Student: The target is a DUF2764 domain-containing protein: MDKYYYFVAQLPALEFGQNTYITREYFLSQAQTWLGRRDFSLLLEADINNFSFGETKKALKEYREFEFNLRKGISLLRKPAGHAASEGKTDFLKQVVTQGSPLDIEKRLLEIRWKFIEEKEAGHYFDLEFLILYFLKLQILEVLFTFNKEKGTVVFDKFCEISIGVNI

The starting minibinder is: GYTRAEVIAEATEFLEEIFPGASKAKLKAAVEKLIDKNPEIKLAAAYYMGEDVSGDDDEEAEEEAYFKGYPLLYKILKTIVNN

All structures and effects on binding here are computed predictions, not measurements.

In the binder's helix 5, Ile80 rests against target Phe156 and Phe159. Is Ile80→Leu affinity-enhancing, affinity-reducing or affinity-neutral?

Tutor: Affinity-reducing, by prediction. Leucine keeps Phe159 but loses Phe156, as do binder Lys26 and Ala30. Isoleucine's branching probably fits this aromatic patch better. The starting design remains the parent.

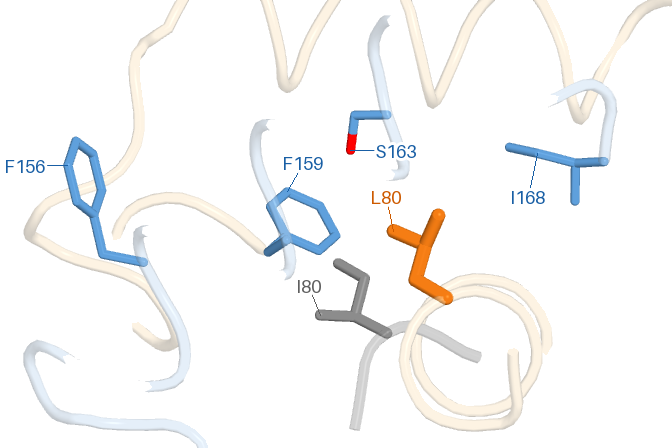
Ile80→Leu beside target Phe156 and Phe159, with the old side chain gray, the new one orange and target residues blue. Throughout, dashed lines are the polar contacts of just the one model drawn; the text follows the consensus of the predictions, so the two can differ.

Student: Phe67, in binder helix 4, contacts target Phe51, Arg64, Glu67, Phe68 and Arg71. Does Phe67→Leu improve complementarity?

Tutor: Yes, predicted binding improves. Leucine keeps those neighbours and adds target Phe53. Binder residues 67 and 70 lose backbone hydrogen bonds to target Arg71, while binder Gly69 gains one. A smaller hydrophobic side chain may settle in more easily. This mutant becomes the parent.

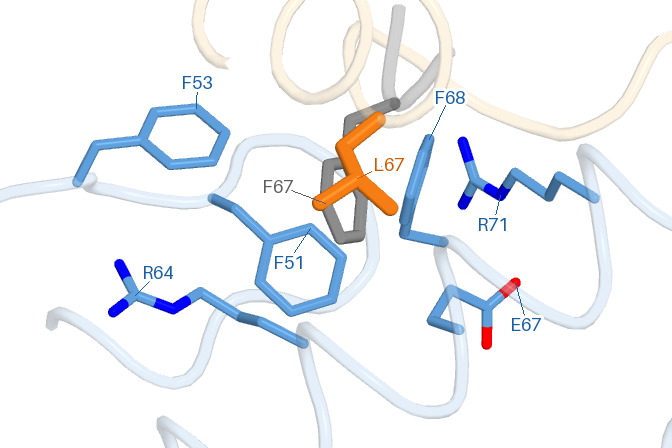
Phe67→Leu among target Phe51, Phe53, Arg64, Glu67, Phe68 and Arg71.

Student: In binder helix 2, Ala25 has no stable contact and Leu27 meets target Phe156. Binder Glu64, in helix 4, meets target Phe53, and loop residue Lys68 grazes target Arg71. Would Ala25→Glu + Leu27→Lys + Glu64→Lys + Lys68→Gln raise or lower binding?

Tutor: Raise it, the predictions suggest, and all four carry forward. Their partners stay the same, but binder Ile18 and Phe19 now reach target Lys151. Redistributed charge might help, though no single substitution can take the credit.

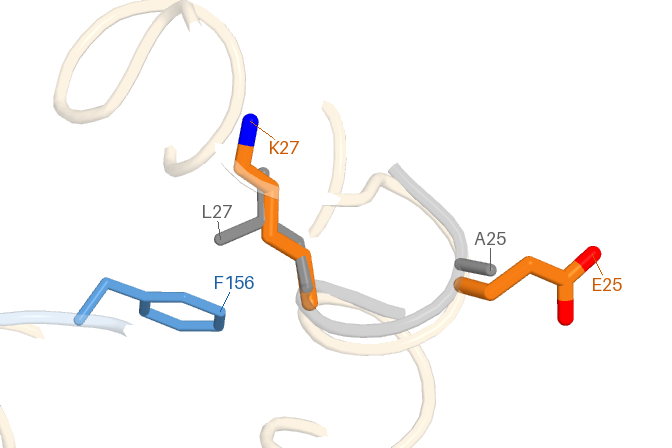
Leu27→Lys and Ala25→Glu, shown with target Phe156.

Student: Binder Tyr74, in helix 5, lies against target Val143, Thr146 and Phe147. Should Tyr74→Gly go into the affinity-maturation round?

Tutor: No; it seems to undermine modelled binding. Glycine holds none of those contacts. Removing the ring probably uncovers a largely nonpolar patch and may also loosen the helix.

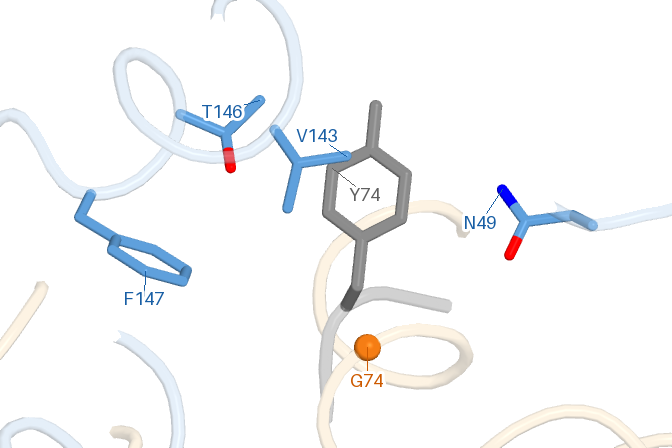
Tyr74→Gly beside target Val143, Thr146 and Phe147.

Student: Binder Phe14, in helix 1, contacts target Pro102, Leu103 and Phe147, while Lys33, in helix 2, hydrogen-bonds to target Ile164's backbone. In the binder's loops, Ser23 brushes target Phe156, and Tyr70 meets target Ile48 and Asn49. Is Phe14→Met + Ser23→Ala + Lys33→Glu + Tyr70→Val a gain, a loss or neutral?

Tutor: A large predicted loss. Methionine only skims Pro102, alanine has no lasting contact, glutamate lacks the hydrogen bond, and valine shifts to target Arg71, Ile74 and Arg78. Losing two aromatic rings is a plausible cause, but neither is tested alone.

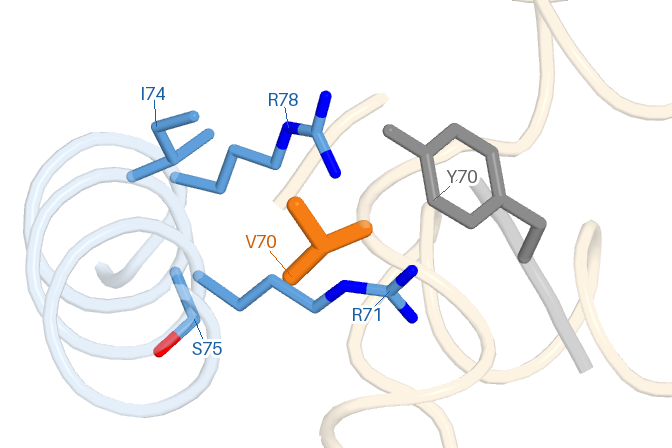
Tyr70→Val near target Arg71, Ile74 and Arg78, with the old binder laid onto the new pose.

Student: Val81, in binder helix 5, touches target Lys151. Does the Val81→Ile mutant bind more tightly than the parent?

Tutor: No, it is predicted to bind about as tightly. Isoleucine only grazes target Thr146 and Val155, so the extra carbon apparently adds little. The parent stays.

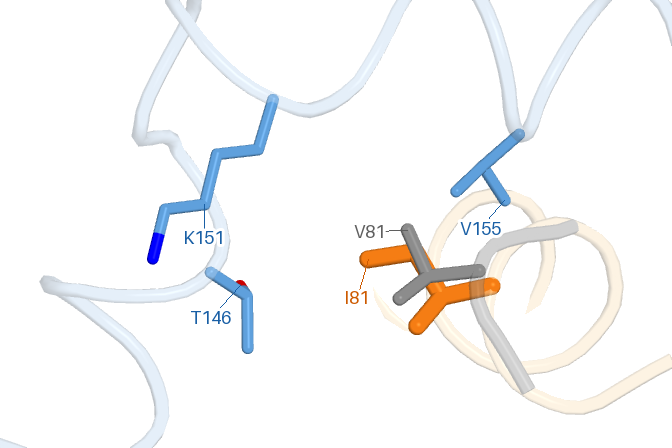
Val81→Ile near target Thr146, Lys151 and Val155.

Student: Binder loop residue Tyr2 shares a backbone hydrogen bond with target Arg78. Binder Glu62, in helix 4, touches target Phe68 and forms a salt bridge with target Lys72. Binder Phe14 occupies its nonpolar patch, and Gln68 skims target Arg71. How would you categorise Tyr2→Phe + Phe14→Tyr + Glu62→Asp + Gln68→Arg?

Tutor: Strongly affinity-reducing, as computed. Phe2 loses the backbone bond, and the shorter Asp62 keeps the salt bridge but loses its packing. Tyr14 and Arg68 keep their partners. Burying tyrosine's hydroxyl could be costly, but the causes cannot be separated.

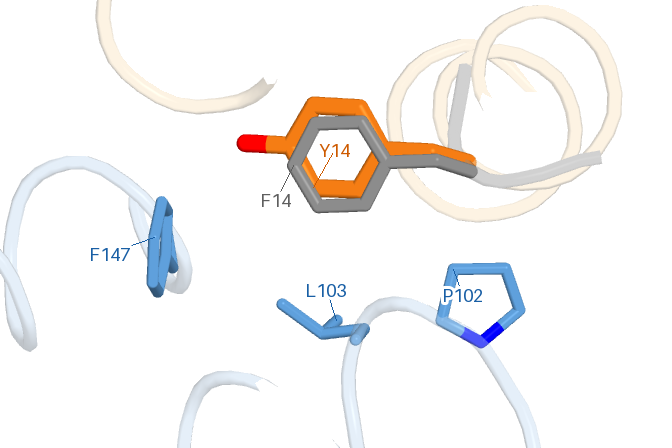
Phe14→Tyr beside target Pro102, Leu103 and Phe147.

Student: Binder Lys27 and Ala30, in helix 2, both meet target Phe156, while Glu62 pairs with target Lys72 and Tyr74 covers the patch around target Thr146. Does Lys27→Tyr + Ala30→Ser + Glu62→Ala + Tyr74→Arg improve complementarity?

Tutor: No, predicted binding worsens sharply. The mutant cannot be placed reliably, so its contacts are unknown. Removing a salt-bridging carboxylate and putting charge on a nonpolar patch could both contribute.

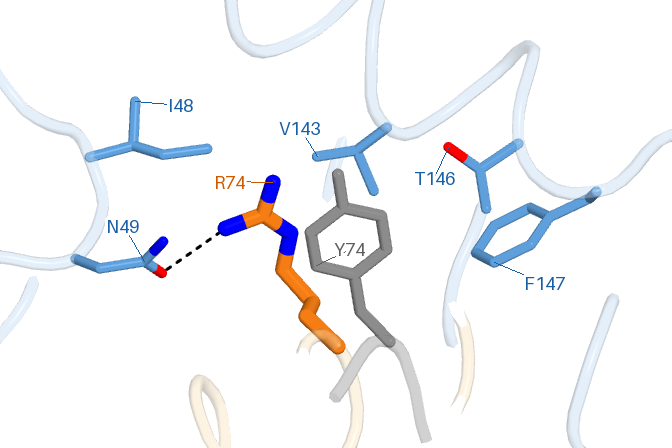
Tyr74→Arg with target Val143, Thr146 and Phe147.

Student: Near binder Phe14 and its patch, Glu17 hydrogen-bonds to target Ser101 and the backbone of target Leu103. Binder Tyr47, in helix 3, bonds through its backbone to target Ser75, and binder Glu62 holds its salt bridge. Would Phe14→Val + Glu17→Lys + Tyr47→Arg + Glu62→Phe be expected to raise or lower binding?

Tutor: Lower it greatly, by prediction, again with no trustworthy arrangement. Valine probably underfills the patch, and neither lysine nor phenylalanine can replace a glutamate's polar bonds.

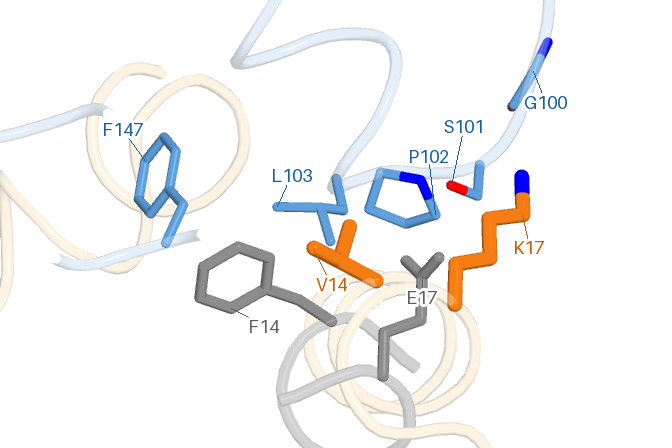
Phe14→Val and Glu17→Lys near target Ser101, Pro102, Leu103 and Phe147, with the mutant laid onto the parent's pose.

Student: Glu6, in binder helix 1, has no regular partner, and binder Val81 touches target Lys151. Should Glu6→Asp + Val81→Ile go into the maturation round?

Tutor: Yes; the pair seems to boost computed binding, and this mutant becomes the parent. Asp6 also lacks a partner and Ile81 touches Lys151, so contacts don't explain the gain. Since Val81→Ile alone is neutral, Asp6 or the combination presumably matters.

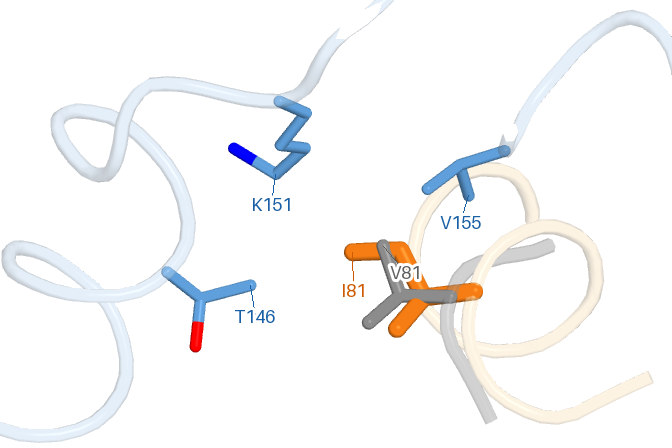
Val81→Ile with target Thr146, Lys151 and Val155.

Student: Binder Ile18, in helix 1, contacts target Leu103, Phe147 and Lys151. Binder loop residue Ala22 meets target Thr153 and Phe156. Would you label Ile18→Thr + Ala22→Ser gain, loss or neutral?

Tutor: Neutral in the predictions, so the parent stays. Threonine retains only Leu103, but serine hydrogen-bonds to target Asp157, and binder Leu15 and Pro20 gain contacts. These changes may cancel out.

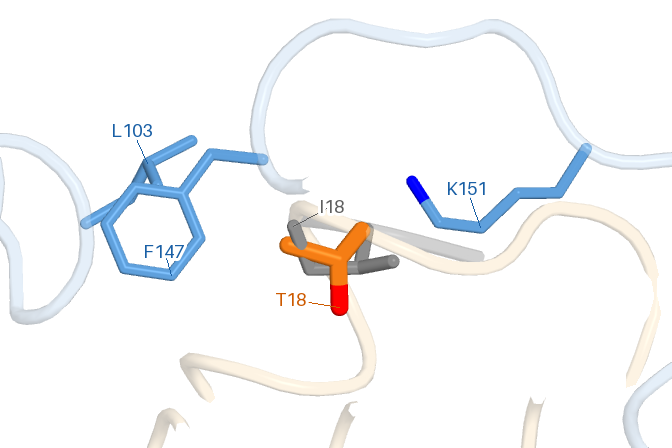
Ile18→Thr beside target Leu103, Phe147 and Lys151.

Student: Binder Lys37, in helix 2, has no stable contact. Binder Phe14 sits by target Pro102, Tyr47 bonds to target Ser75, and Leu67 nestles by target Phe51 and Phe53. Does Phe14→Tyr + Lys37→Ile + Tyr47→Gln + Leu67→Phe bind more tightly than the parent?

Tutor: No, far less tightly, as modelled. Ile37 reaches target Ile164, and Gln47 and Phe67 keep their partners, but Tyr14 loses Pro102. The added hydroxyl and the reversal of an earlier gain at position 67 are both suspects.

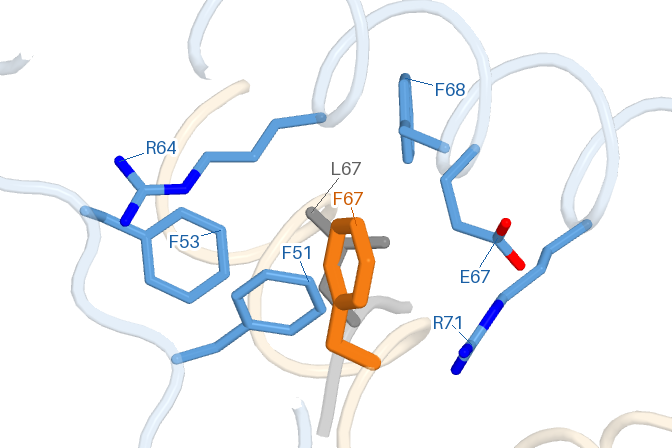
Leu67→Phe among target Phe51, Phe53, Phe68 and Arg71.

Student: Binder loop residue Pro71 brushes target Arg71 and Arg113, while binder Tyr74 covers target Val143, Thr146 and Phe147. Which category fits Pro71→Glu + Tyr74→Leu?

Tutor: Affinity-reducing, by a wide predicted margin. Glutamate forms a salt bridge with target Arg71, but leucine keeps only Phe147. Reduced coverage, perhaps with a floppier loop, may outweigh the new bridge.

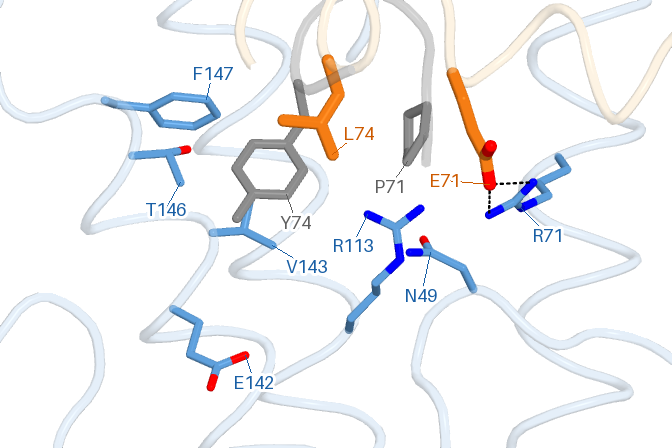
Tyr74→Leu and Pro71→Glu near target Arg71, Arg113, Val143, Thr146 and Phe147.

Student: Gly50, in a binder loop, lightly touches target Ser75, Arg78 and Lys79. Does Gly50→Glu improve complementarity?

Tutor: No, computed binding worsens. Glutamate leans on Lys79 without a salt bridge, and binder Tyr2 and Tyr47 lose their backbone hydrogen bonds to the target. A side chain probably crowds this spot, despite the nearby positive charges.

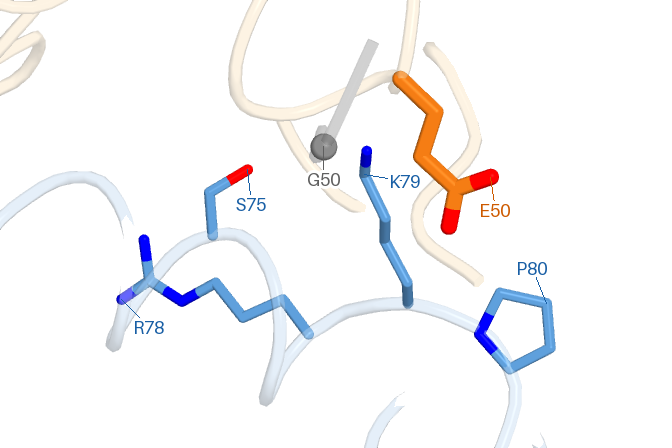
Gly50→Glu beside target Ser75, Arg78, Lys79 and Pro80.

Student: Binder Lys64, in helix 4, rests on target Phe53. Would Lys64→Ser raise or lower binding?

Tutor: Neither; binding is expected to stay about the same, and the parent is kept. Serine still meets Phe53, suggesting that neither length nor positive charge is essential here.

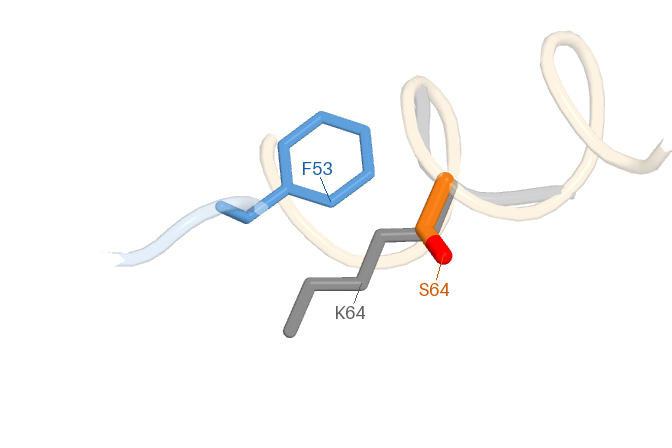
Lys64→Ser beside target Phe53.

Student: Which design is best overall?

Tutor: The one carrying Glu6→Asp + Ala25→Glu + Leu27→Lys + Glu64→Lys + Phe67→Leu + Lys68→Gln + Val81→Ile. It is predicted to be far better than the start, with a confidently modelled interface: GYTRADVIAEATEFLEEIFPGASKEKKKAAVEKLIDKNPEIKLAAAYYMGEDVSGDDDEEAEEKAYLQGYPLLYKILKTIINN

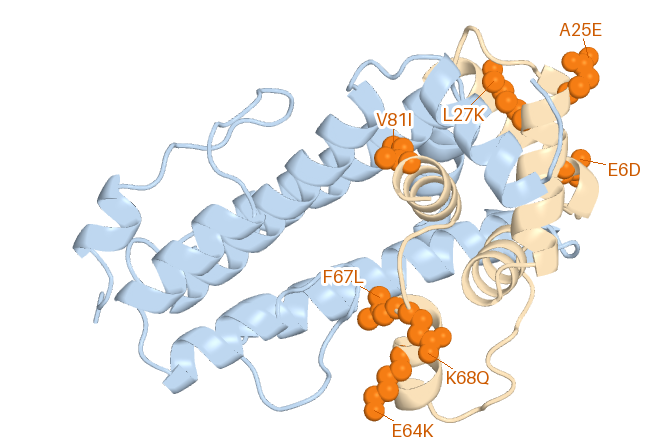
The final complex, with the target pale blue, the binder pale orange and side chains that differ from the start as orange spheres.

Student: What does this target want from a binder?

Tutor: The predictions favor well-fitted hydrophobic side chains on its phenylalanine-rich patches. Single substitutions support binder Leu67 by target Phe51, Phe53 and Phe68; binder Tyr74 across target Val143, Thr146 and Phe147; and binder Ile80 against target Phe156 and Phe159.

They also favor keeping binder Phe14 on target Pro102 and Leu103, binder Glu17 bonded to target Ser101, and binder Glu62 paired with target Lys72, though that evidence comes only from combined substitutions.

The binder tolerates serine at 64, valine or isoleucine at 81, and threonine at 18 together with serine at 22. The predictions argue against removing the ring at 74, restoring one at 67, using leucine at 80, or replacing Gly50 with glutamate.